# Redesigning a minibinder against a DUF4365 protein

The target is a DUF4365 domain-containing protein from Planctomycetia.

Target sequence: MTEDAIARLMEDRARALAAIILTRRGDLTISETSQEAGLDFHVTIAREDKPMRLIFGVLIKGIPSPLTIEQADRVLGPTMGQFQGMRKFTYPVCLFFFTLREDQAFFSWLAEPALIGDAPKLVHHREPHCVQLTDELLGRVVDRIVGWYDAVEAVLIV

Starting binder sequence: MDLREELRKLYKEWTRIWKEVKRMERAGLEETEEYKKVKKEFDEIDKEFKALYQKVFKRLFFN

In silico complex, binder last:
């Protein structure tokens, strides 16, 4: 198996793992992304009677070997630097990072939804700050994204 | 023209049409020509809203 074939297999497996995690939630819909976005998924969060479309982007990476969190940050550093040098996002964007032999999953923000003095902002990170990706973390991530969009809508109403 | 005010006006119209679409969907009217017309109008304003939103957002939140 060539190095290119191994890399494609790892990417396909990482995308499958990410899809499994995301689709465990009944309120998330995955859609394909265009090559121009450079992201793997656009995810829509379903909320009843909300007019704004609640979307976030996901970039997905995978490697075979297990890592500590500090090692995951070092592996992802160049990827994040390259990505942030190319564009700024106008919606929340995160990274899912998998180690494929040990089923470790890590999460880091690329464009982090934040409230600064109650004003909605997107903080674009130059360096990863990986944490363990769990269903519980994903729930908190979704809640933060929804709350951020609520703040954006409030700006539009006033 | 103030782009923020333009965006607010567009959001209000977008929301009004969205509510009409949802009202018809809840009433089971998706197969009517009335619904198809309103849905097409919504899809058009949705494109316009997204484009303006992106433009205003970049001015407000980027360097």
């Amino acid at each position: 198996m060539t190095e290119d074939a191994i890399a494609r297999l790892m990417e396909d497996r990482a995308r499958a793992l990410a899809a499994i995690i995301l689709t465990r939630r009944g309120d998330l819909t995955i859609s394909e992304t265009s090559q121009e976005a450079g992201l793997d998924f656009h995810v829509t969060i379903a909320r009843e009677d909300k007019p704004m479309r609640l979307i976030f982007g996901v970039l997905i990476k995978g490697i075979p070997s297990p890592l500590t969190i500090e090692q995951a940050d070092r592996v992802l550093g160049p990827t994040m630097g390259q990505f942030q040098g190319m564009r700024k996002f106008t919606y929340p964007v995160c990274l899912f990072f998998f180690t494929l032999r040990e089923d470790q999953a890590f999460f880091s923000w690329l464009a982090e939804p934040a409230l600064i003095g109650d004003a909605p902002k997107l903080v674009h990170h130059r360096e990863p700050h990986c944490v363990q990706l769990t269903d519980e973390l994903l729930g908190r991530v979704v809640d933060r994204i929804v709350g951020w969009y609520d703040a954006v809508e409030a700006v539009l109403i006033v | 023209m103030d782009l923020r005010e333009e965006l607010r006006k567009l959001y209000k119209e977008w929301t009004r049409i969205w509510k009409e679409v949802k009202r018809m969907e809840r009433a089971g009217l998706e197969e009517t020509e009335e619904y198809k017309k309103v849905k097409k109008e919504f899809d058009e304003i949705d494109k316009e809203f997204k484009a303006l939103y992106q433009k205003v957002f970049k001015r407000l939140f980027f360097n």

All structures and binding effects described here are computed predictions, not measurements.

## 1. p.Thr15Phe

Problem: How does p.Thr15Phe stack up on predicted binding against the starting binder, our first template?

Solution: It falls behind. Thr15, in binder helix 1, only grazes target Pro51. With phenylalanine there, the binder cannot be placed reliably, so the contacts offer no explanation. The template stays.

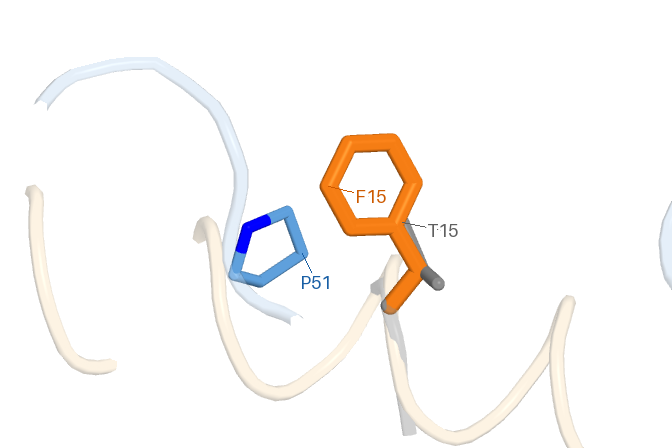
The p.Thr15Phe change beside target Pro51, with the old side chain gray, the new one orange and the target blue. Each close-up shows one of several predicted models, with close polar atoms joined by dashes; only those that persist from model to model count as bonds in the text.

## 2. p.Tyr11Phe/p.Phe49Leu/p.Phe57Asp

Problem: Would predicted binding be better or worse after p.Tyr11Phe/p.Phe49Leu/p.Phe57Asp?

Solution: Worse, apparently, so the template stands. Binder Tyr11 loses the hydroxyl that bonds to target Glu153, and Phe49 shrinks beside target Leu156. Aspartate puts a charge where binder Phe57 meets target Thr90, Leu122 and Trp148, probably a poor match for that largely nonpolar patch. No dependable pose emerges.

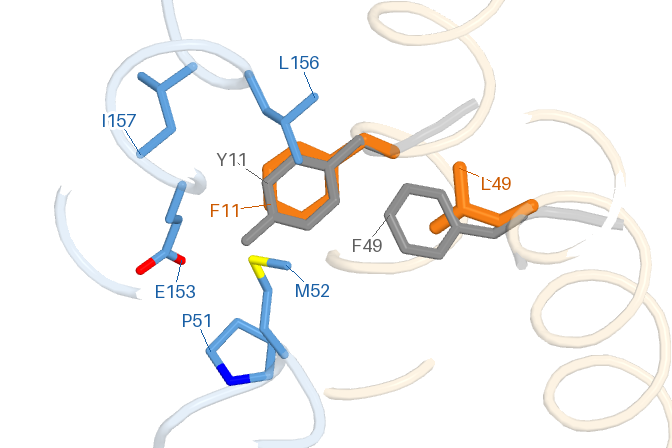
Changes p.Tyr11Phe/p.Phe49Leu, overlaid on the template pose near target Met52, Glu153 and Leu156.

## 3. p.Arg8Tyr/p.Tyr11Ala/p.Phe57Tyr/p.Phe62Tyr

Problem: If p.Arg8Tyr/p.Tyr11Ala/p.Phe57Tyr/p.Phe62Tyr were made, would binding suffer?

Solution: Yes, it is predicted to suffer, and the changes are dropped. They remove the side chains that hydrogen-bond to target Glu153 and the backbone of Val155 and Val158, and add hydroxyls to the binder's packed rings at 57 and 62. Any of these could hurt, but the new pose is too uncertain to tell.

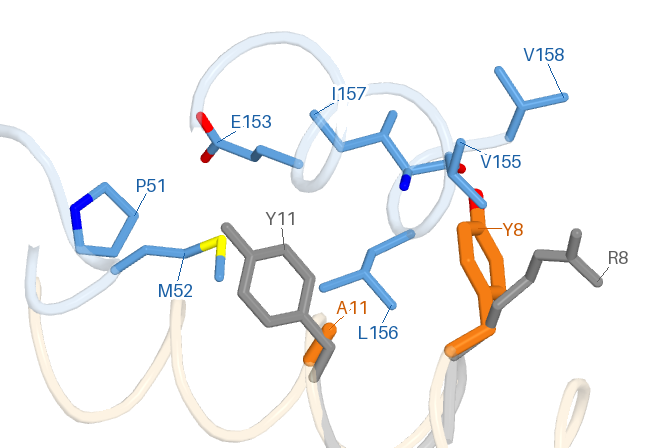
Changes p.Arg8Tyr/p.Tyr11Ala, overlaid on the template pose near target Glu153, Val155 and Val158.

## 4. p.Arg8Val/p.Phe57Asp

Problem: Does p.Arg8Val/p.Phe57Asp strengthen the binder's hold?

Solution: No, predicted binding weakens, and the template stays. Valine cannot reproduce binder Arg8's hydrogen bonds to the target backbone, and burying aspartate beside target Leu122 and Trp148 would likely be costly. Without a reliable pose, both explanations are tentative.

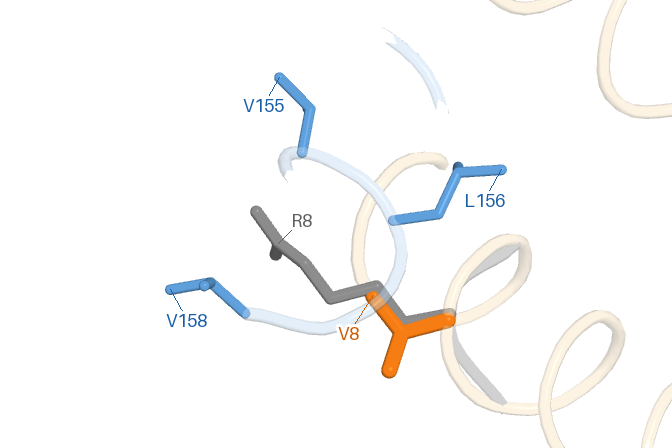
The p.Arg8Val change, overlaid on the template pose near target Val155, Leu156 and Val158.

## 5. p.Lys50Trp

Problem: Assuming p.Lys50Trp were built, would it be expected to beat the template at binding?

Solution: Most likely, yes. Lys50, in binder helix 2, holds a positive charge close to target Arg53. Tryptophan instead rests on target Met52, which binder Tyr11 releases. Less repulsion and a broad nonpolar face plausibly explain the gain. This becomes the template.

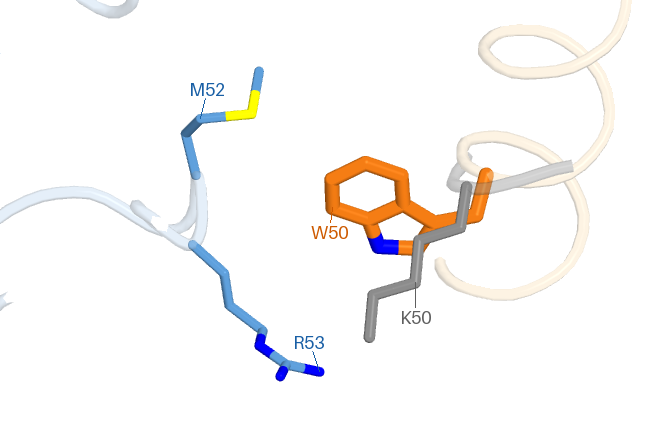
The p.Lys50Trp change beside target Met52 and Arg53.

## 6. p.Leu7Phe/p.Arg8Leu/p.Tyr53Ile/p.Phe62Val

Problem: How does p.Leu7Phe/p.Arg8Leu/p.Tyr53Ile/p.Phe62Val compare with the template on predicted binding?

Solution: It lands far behind and is discarded. In the template, Leu7 and Arg8 hold the target's C-terminal end, Tyr53 brushes target Thr90 and Val152, and Phe62 lies against target Lys88 and His124. Losing arginine's hydrogen bonds and the rings at 53 and 62 may contribute, though no trustworthy pose confirms this.

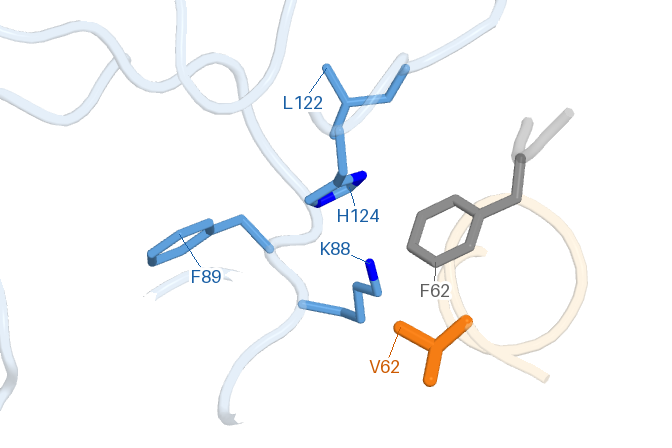
The p.Phe62Val change, overlaid on the template pose near target Lys88, Phe89 and His124.

## 7. p.Trp14Leu

Problem: Would the binder bind better or worse after p.Trp14Leu?

Solution: Better, the prediction says. The smaller leucine keeps helix 1 against target Pro51, and the pose shifts. Binder Leu7 and Arg8 now reach target Ile157, with Arg8 bonding to its backbone in place of those of Val155 and Val158. Less bulk may let the helix settle more comfortably. Leu14 is carried forward.

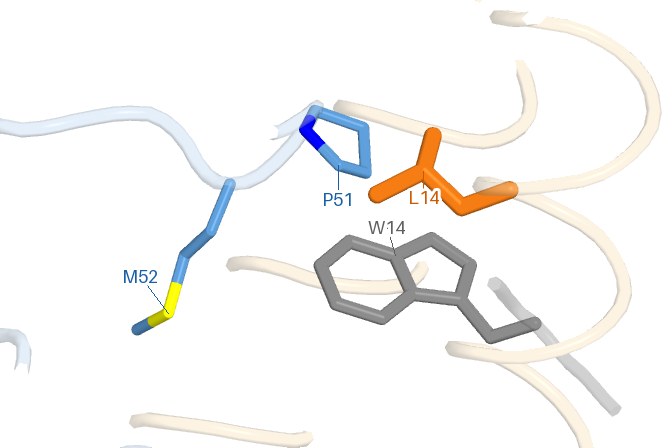
The p.Trp14Leu change beside target Pro51 and Met52.

## 8. p.Tyr53Trp

Problem: If p.Tyr53Trp were made, would binding suffer?

Solution: Yes, modelled binding suffers. Tyr53, in binder helix 2, nestles against target Met52, Val152 and Leu156 and hydrogen-bonds to the Thr90 backbone. Tryptophan keeps the packing and adds target Tyr149, but loses that bond. In this template, the bond seems worth more than the extra surface. Tyrosine stays.

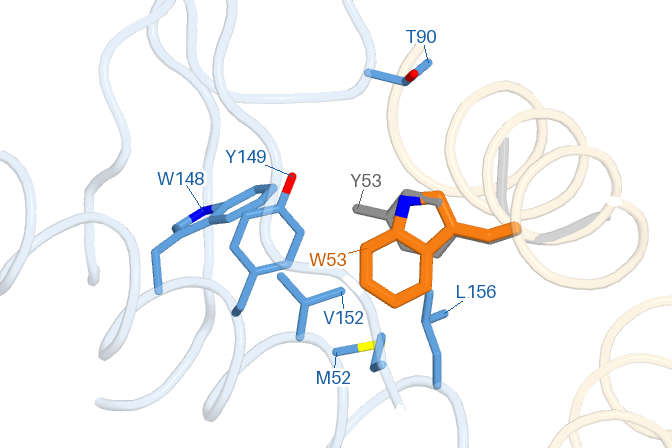
The p.Tyr53Trp change among target Met52, Thr90, Tyr149, Val152 and Leu156.

## 9. p.Tyr11Leu/p.Thr15Ile/p.Lys58Thr

Problem: Does p.Tyr11Leu/p.Thr15Ile/p.Lys58Thr tighten the binder's grip?

Solution: No, predicted binding gets much weaker. Binder Leu11 touches target Leu156 and Ile157 but cannot bond to Glu153, and the short Thr58 lets go of target Thr90. New packing, including binder Ile15 on target Pro51, apparently cannot compensate. The template is unchanged.

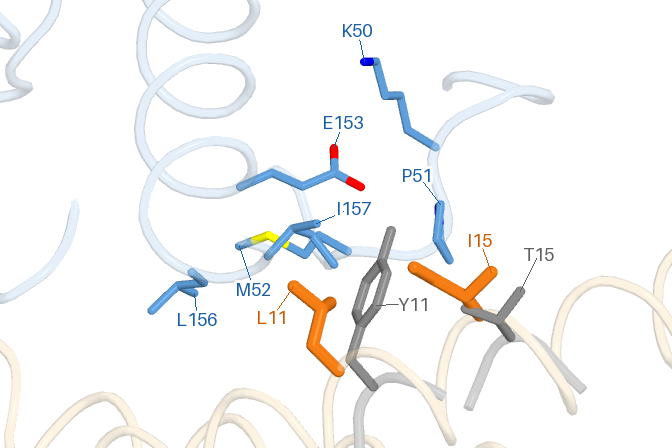
Changes p.Tyr11Leu/p.Thr15Ile near target Pro51, Glu153, Leu156 and Ile157.

## 10. p.Val56Ala

Problem: Assuming p.Val56Ala were built, would it outbind the template?

Solution: Probably not; they are predicted to be about even. Trimming binder Val56 removes its contact with target Leu156, which suggests that this contact contributes little. The template keeps valine.

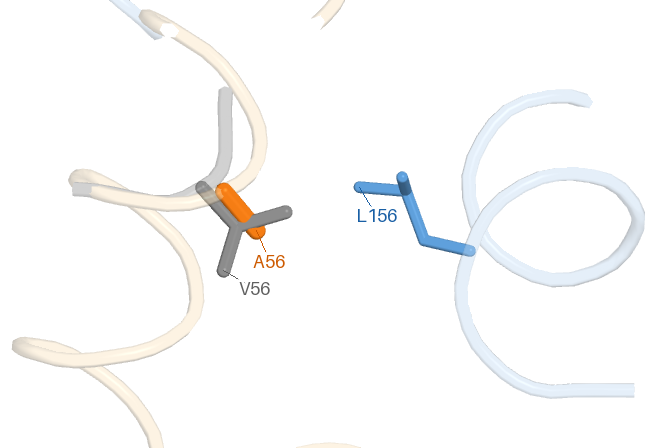
The p.Val56Ala change beside target Leu156.

## 11. p.Arg8Lys/p.Thr15Trp/p.Phe49Tyr

Problem: How does p.Arg8Lys/p.Thr15Trp/p.Phe49Tyr stack up against the template on predicted binding?

Solution: It comes out ahead and becomes the template. Binder Trp15 spreads over target Lys50, Pro51 and Met52, a loop threonine hardly reaches. Lys8 still touches target Ile157 without bonding to it, and Tyr49 keeps target Met52. Binder Arg4 gains a backbone bond to target Leu156, while Tyr53 loses its bond to target Thr90. The wider loop coverage may help, but the changes are not tested separately.

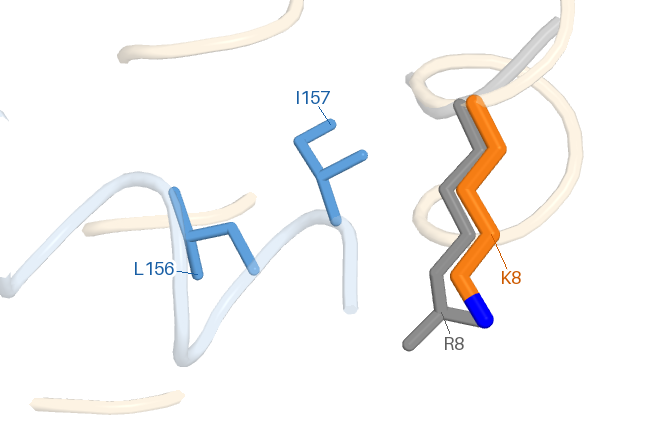
The p.Arg8Lys change beside target Leu156 and Ile157.

## 12. p.Lys47Glu/p.Leu60Val

Problem: Would computed binding be better or worse after p.Lys47Glu/p.Leu60Val?

Solution: Better. Binder Lys47 has no lasting partner, whereas Glu47 forms a salt bridge with target Arg53. Val60 preserves leucine's contact with target Leu156, which binder Arg4 and Phe61 now also lean on. Charge pairing, closer packing or both could be responsible, and both changes are kept.

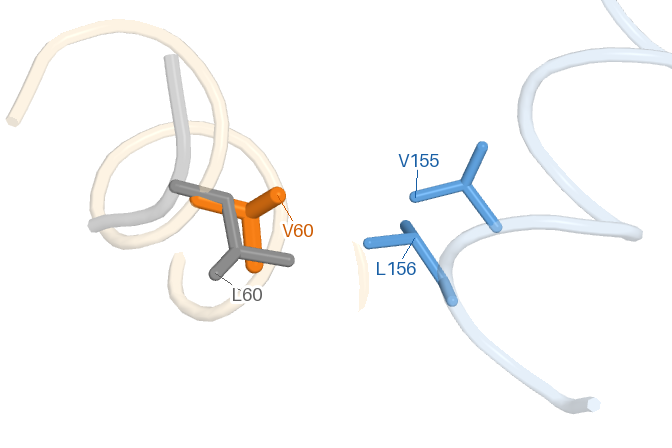
The p.Leu60Val change beside target Val155 and Leu156.

## 13. p.Tyr11Phe/p.Phe42Tyr/p.Val56Ala/p.Phe61Leu

Problem: If p.Tyr11Phe/p.Phe42Tyr/p.Val56Ala/p.Phe61Leu were made, would binding suffer?

Solution: Yes, predicted binding suffers badly, so the template stands. Binder position 11 loses target Met52 and Glu153, and position 61 loses target Val155 and Leu156. These losses probably outweigh Tyr42's new hydrogen bond to the target Pro51 backbone. Ala56 is a less likely culprit, having made little difference alone.

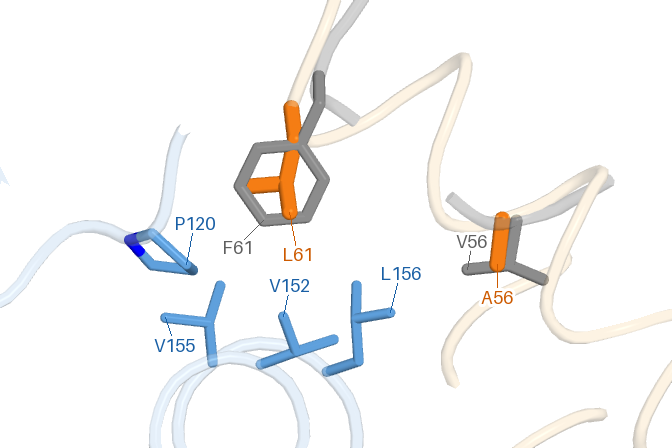
Changes p.Val56Ala/p.Phe61Leu near target Pro120, Val155 and Leu156.

## 14. p.Glu33Asp/p.Asp46Gln

Problem: Does p.Glu33Asp/p.Asp46Gln strengthen the binder's hold?

Solution: No, predicted binding stays roughly level. Neither acid at binder position 33 engages the target consistently. Gln46 trades a salt bridge with target Arg53 for packing against it and a hydrogen bond to the target Pro51 backbone, seemingly an even exchange. The template stays.

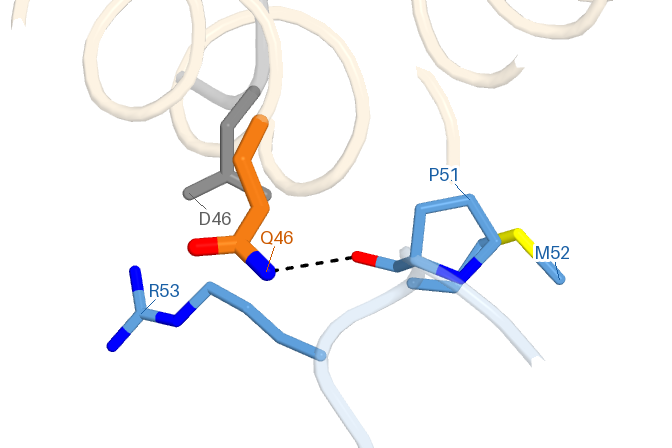
The p.Asp46Gln change beside target Pro51, Met52 and Arg53.

## 15. p.Phe62Met

Problem: Assuming p.Phe62Met were built, would it beat the template at binding?

Solution: Probably not; the predictions are about equal. Phe62, in the binder's tail, covers target Lys88, Phe89 and Thr90. Methionine retains only Lys88, while binder Phe61 picks up target Val152. A flexible nonpolar chain seems adequate here, but the template keeps phenylalanine.

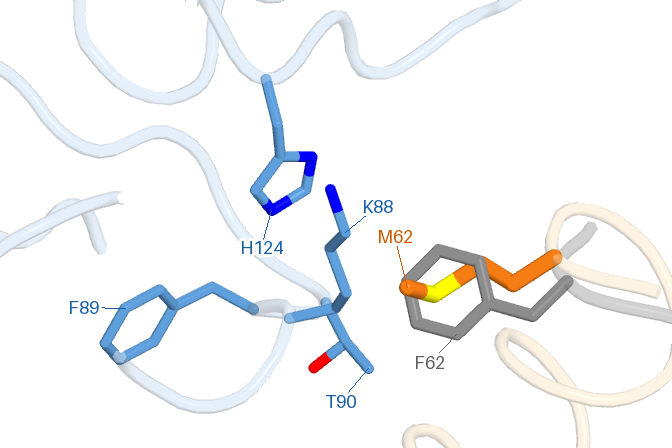
The p.Phe62Met change near target Lys88, Phe89 and Thr90.

## 16. p.Arg4Ile/p.Gln54Glu/p.Phe61Tyr

Problem: How does p.Arg4Ile/p.Gln54Glu/p.Phe61Tyr fare against the template on predicted binding?

Solution: It trails by a wide margin and is dropped. Binder Ile4 cannot make arginine's bonds to the backbone of target Val155 and Leu156. Glu54 loses the hydrogen bond to target Thr90, and the more polar Tyr61 only skims target Pro120, Val155 and Leu156. Binder Glu47's salt bridge also disappears, so the damage may well be shared.

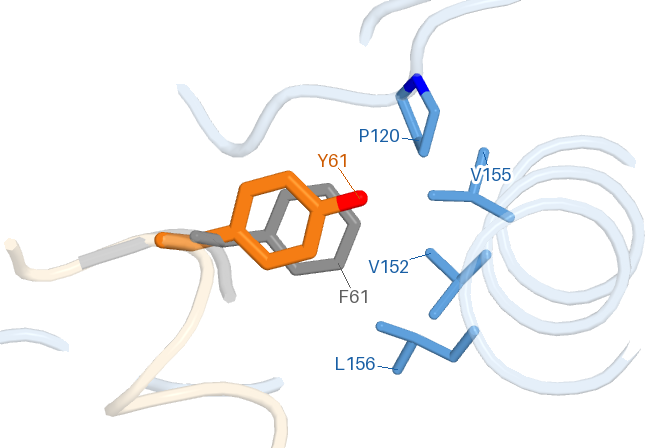
The p.Phe61Tyr change near target Pro120, Val155 and Leu156.

## 17. p.Asp43Leu/p.Asp46Gln/p.Tyr53Trp/p.Lys58Arg

Problem: Would predicted binding be better or worse after p.Asp43Leu/p.Asp46Gln/p.Tyr53Trp/p.Lys58Arg?

Solution: Better, and all are kept. Binder Trp53 adds target Trp148 to its contacts with Tyr149, Val152 and Leu156. Arg58 bonds to the target Lys88 backbone, despite lying against positively charged Arg87. Gln46 again bonds to target Pro51, while Leu43 finds no steady partner. No single change can claim the gain. Tryptophan may cost less than in design 8 because the template has already lost Tyr53's bond to target Thr90.

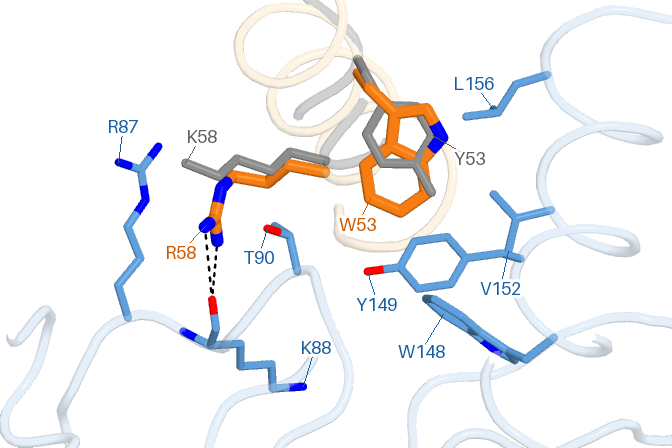
Changes p.Tyr53Trp/p.Lys58Arg near target Arg87, Lys88, Trp148 and Tyr149.

## What this target wants

Design 17 is the best overall, with a confidently modelled interface and far better predicted binding than the starting binder.

Final binder sequence: MDLREELKKLYKELWRIWKEVKRMERAGLEETEEYKKVKKEFLEIQEEYWALWQKVFRRVFFN

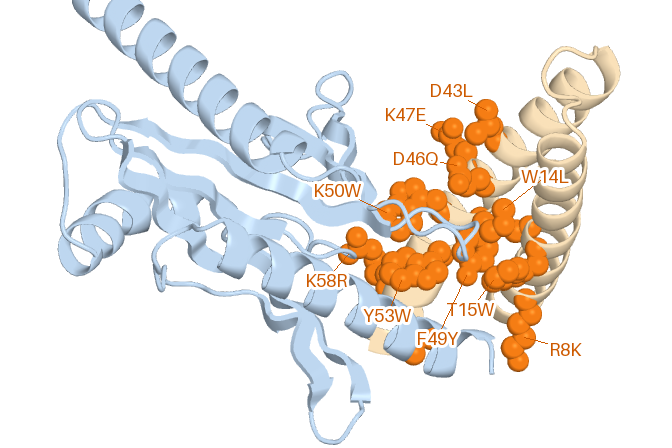
The final complex, with the target pale blue, the binder pale orange and side chains that differ from the start as orange spheres.

The predictions favor nonpolar cover along the target's C-terminal helix, from Trp148 to Ile157. Binder Leu7, Trp53, Phe57, Val60 and Phe61 supply much of it, with the phenylalanines extending to target Leu122 and Pro120. Positions 56 and 62 look more forgiving, tolerating alanine and methionine respectively.

Around that packing, they favor hydrogen-bonding side chains: Tyr11 for target Glu153, Gln54 for target Thr90, and arginines at 4 and 58 for the target backbone. Every design replacing Tyr11, Phe57 or Phe61 fares worse, though always with other changes present. Keeping these rings, and avoiding a charge at 57, is the cautious choice.

At the target's Pro51–Arg53 loop, the predictions favor leucine over tryptophan at binder position 14, tryptophan over lysine at 50, and a design with glutamate at 47. That suggests nonpolar surface for the proline and methionine, and an acid or aromatic ring, rather than a positive charge, beside the arginine.

Added bulk needs checking in context. Phenylalanine at 15 and tryptophan at 53 each weaken predicted binding alone, yet tryptophan at both positions belongs to the most favored design.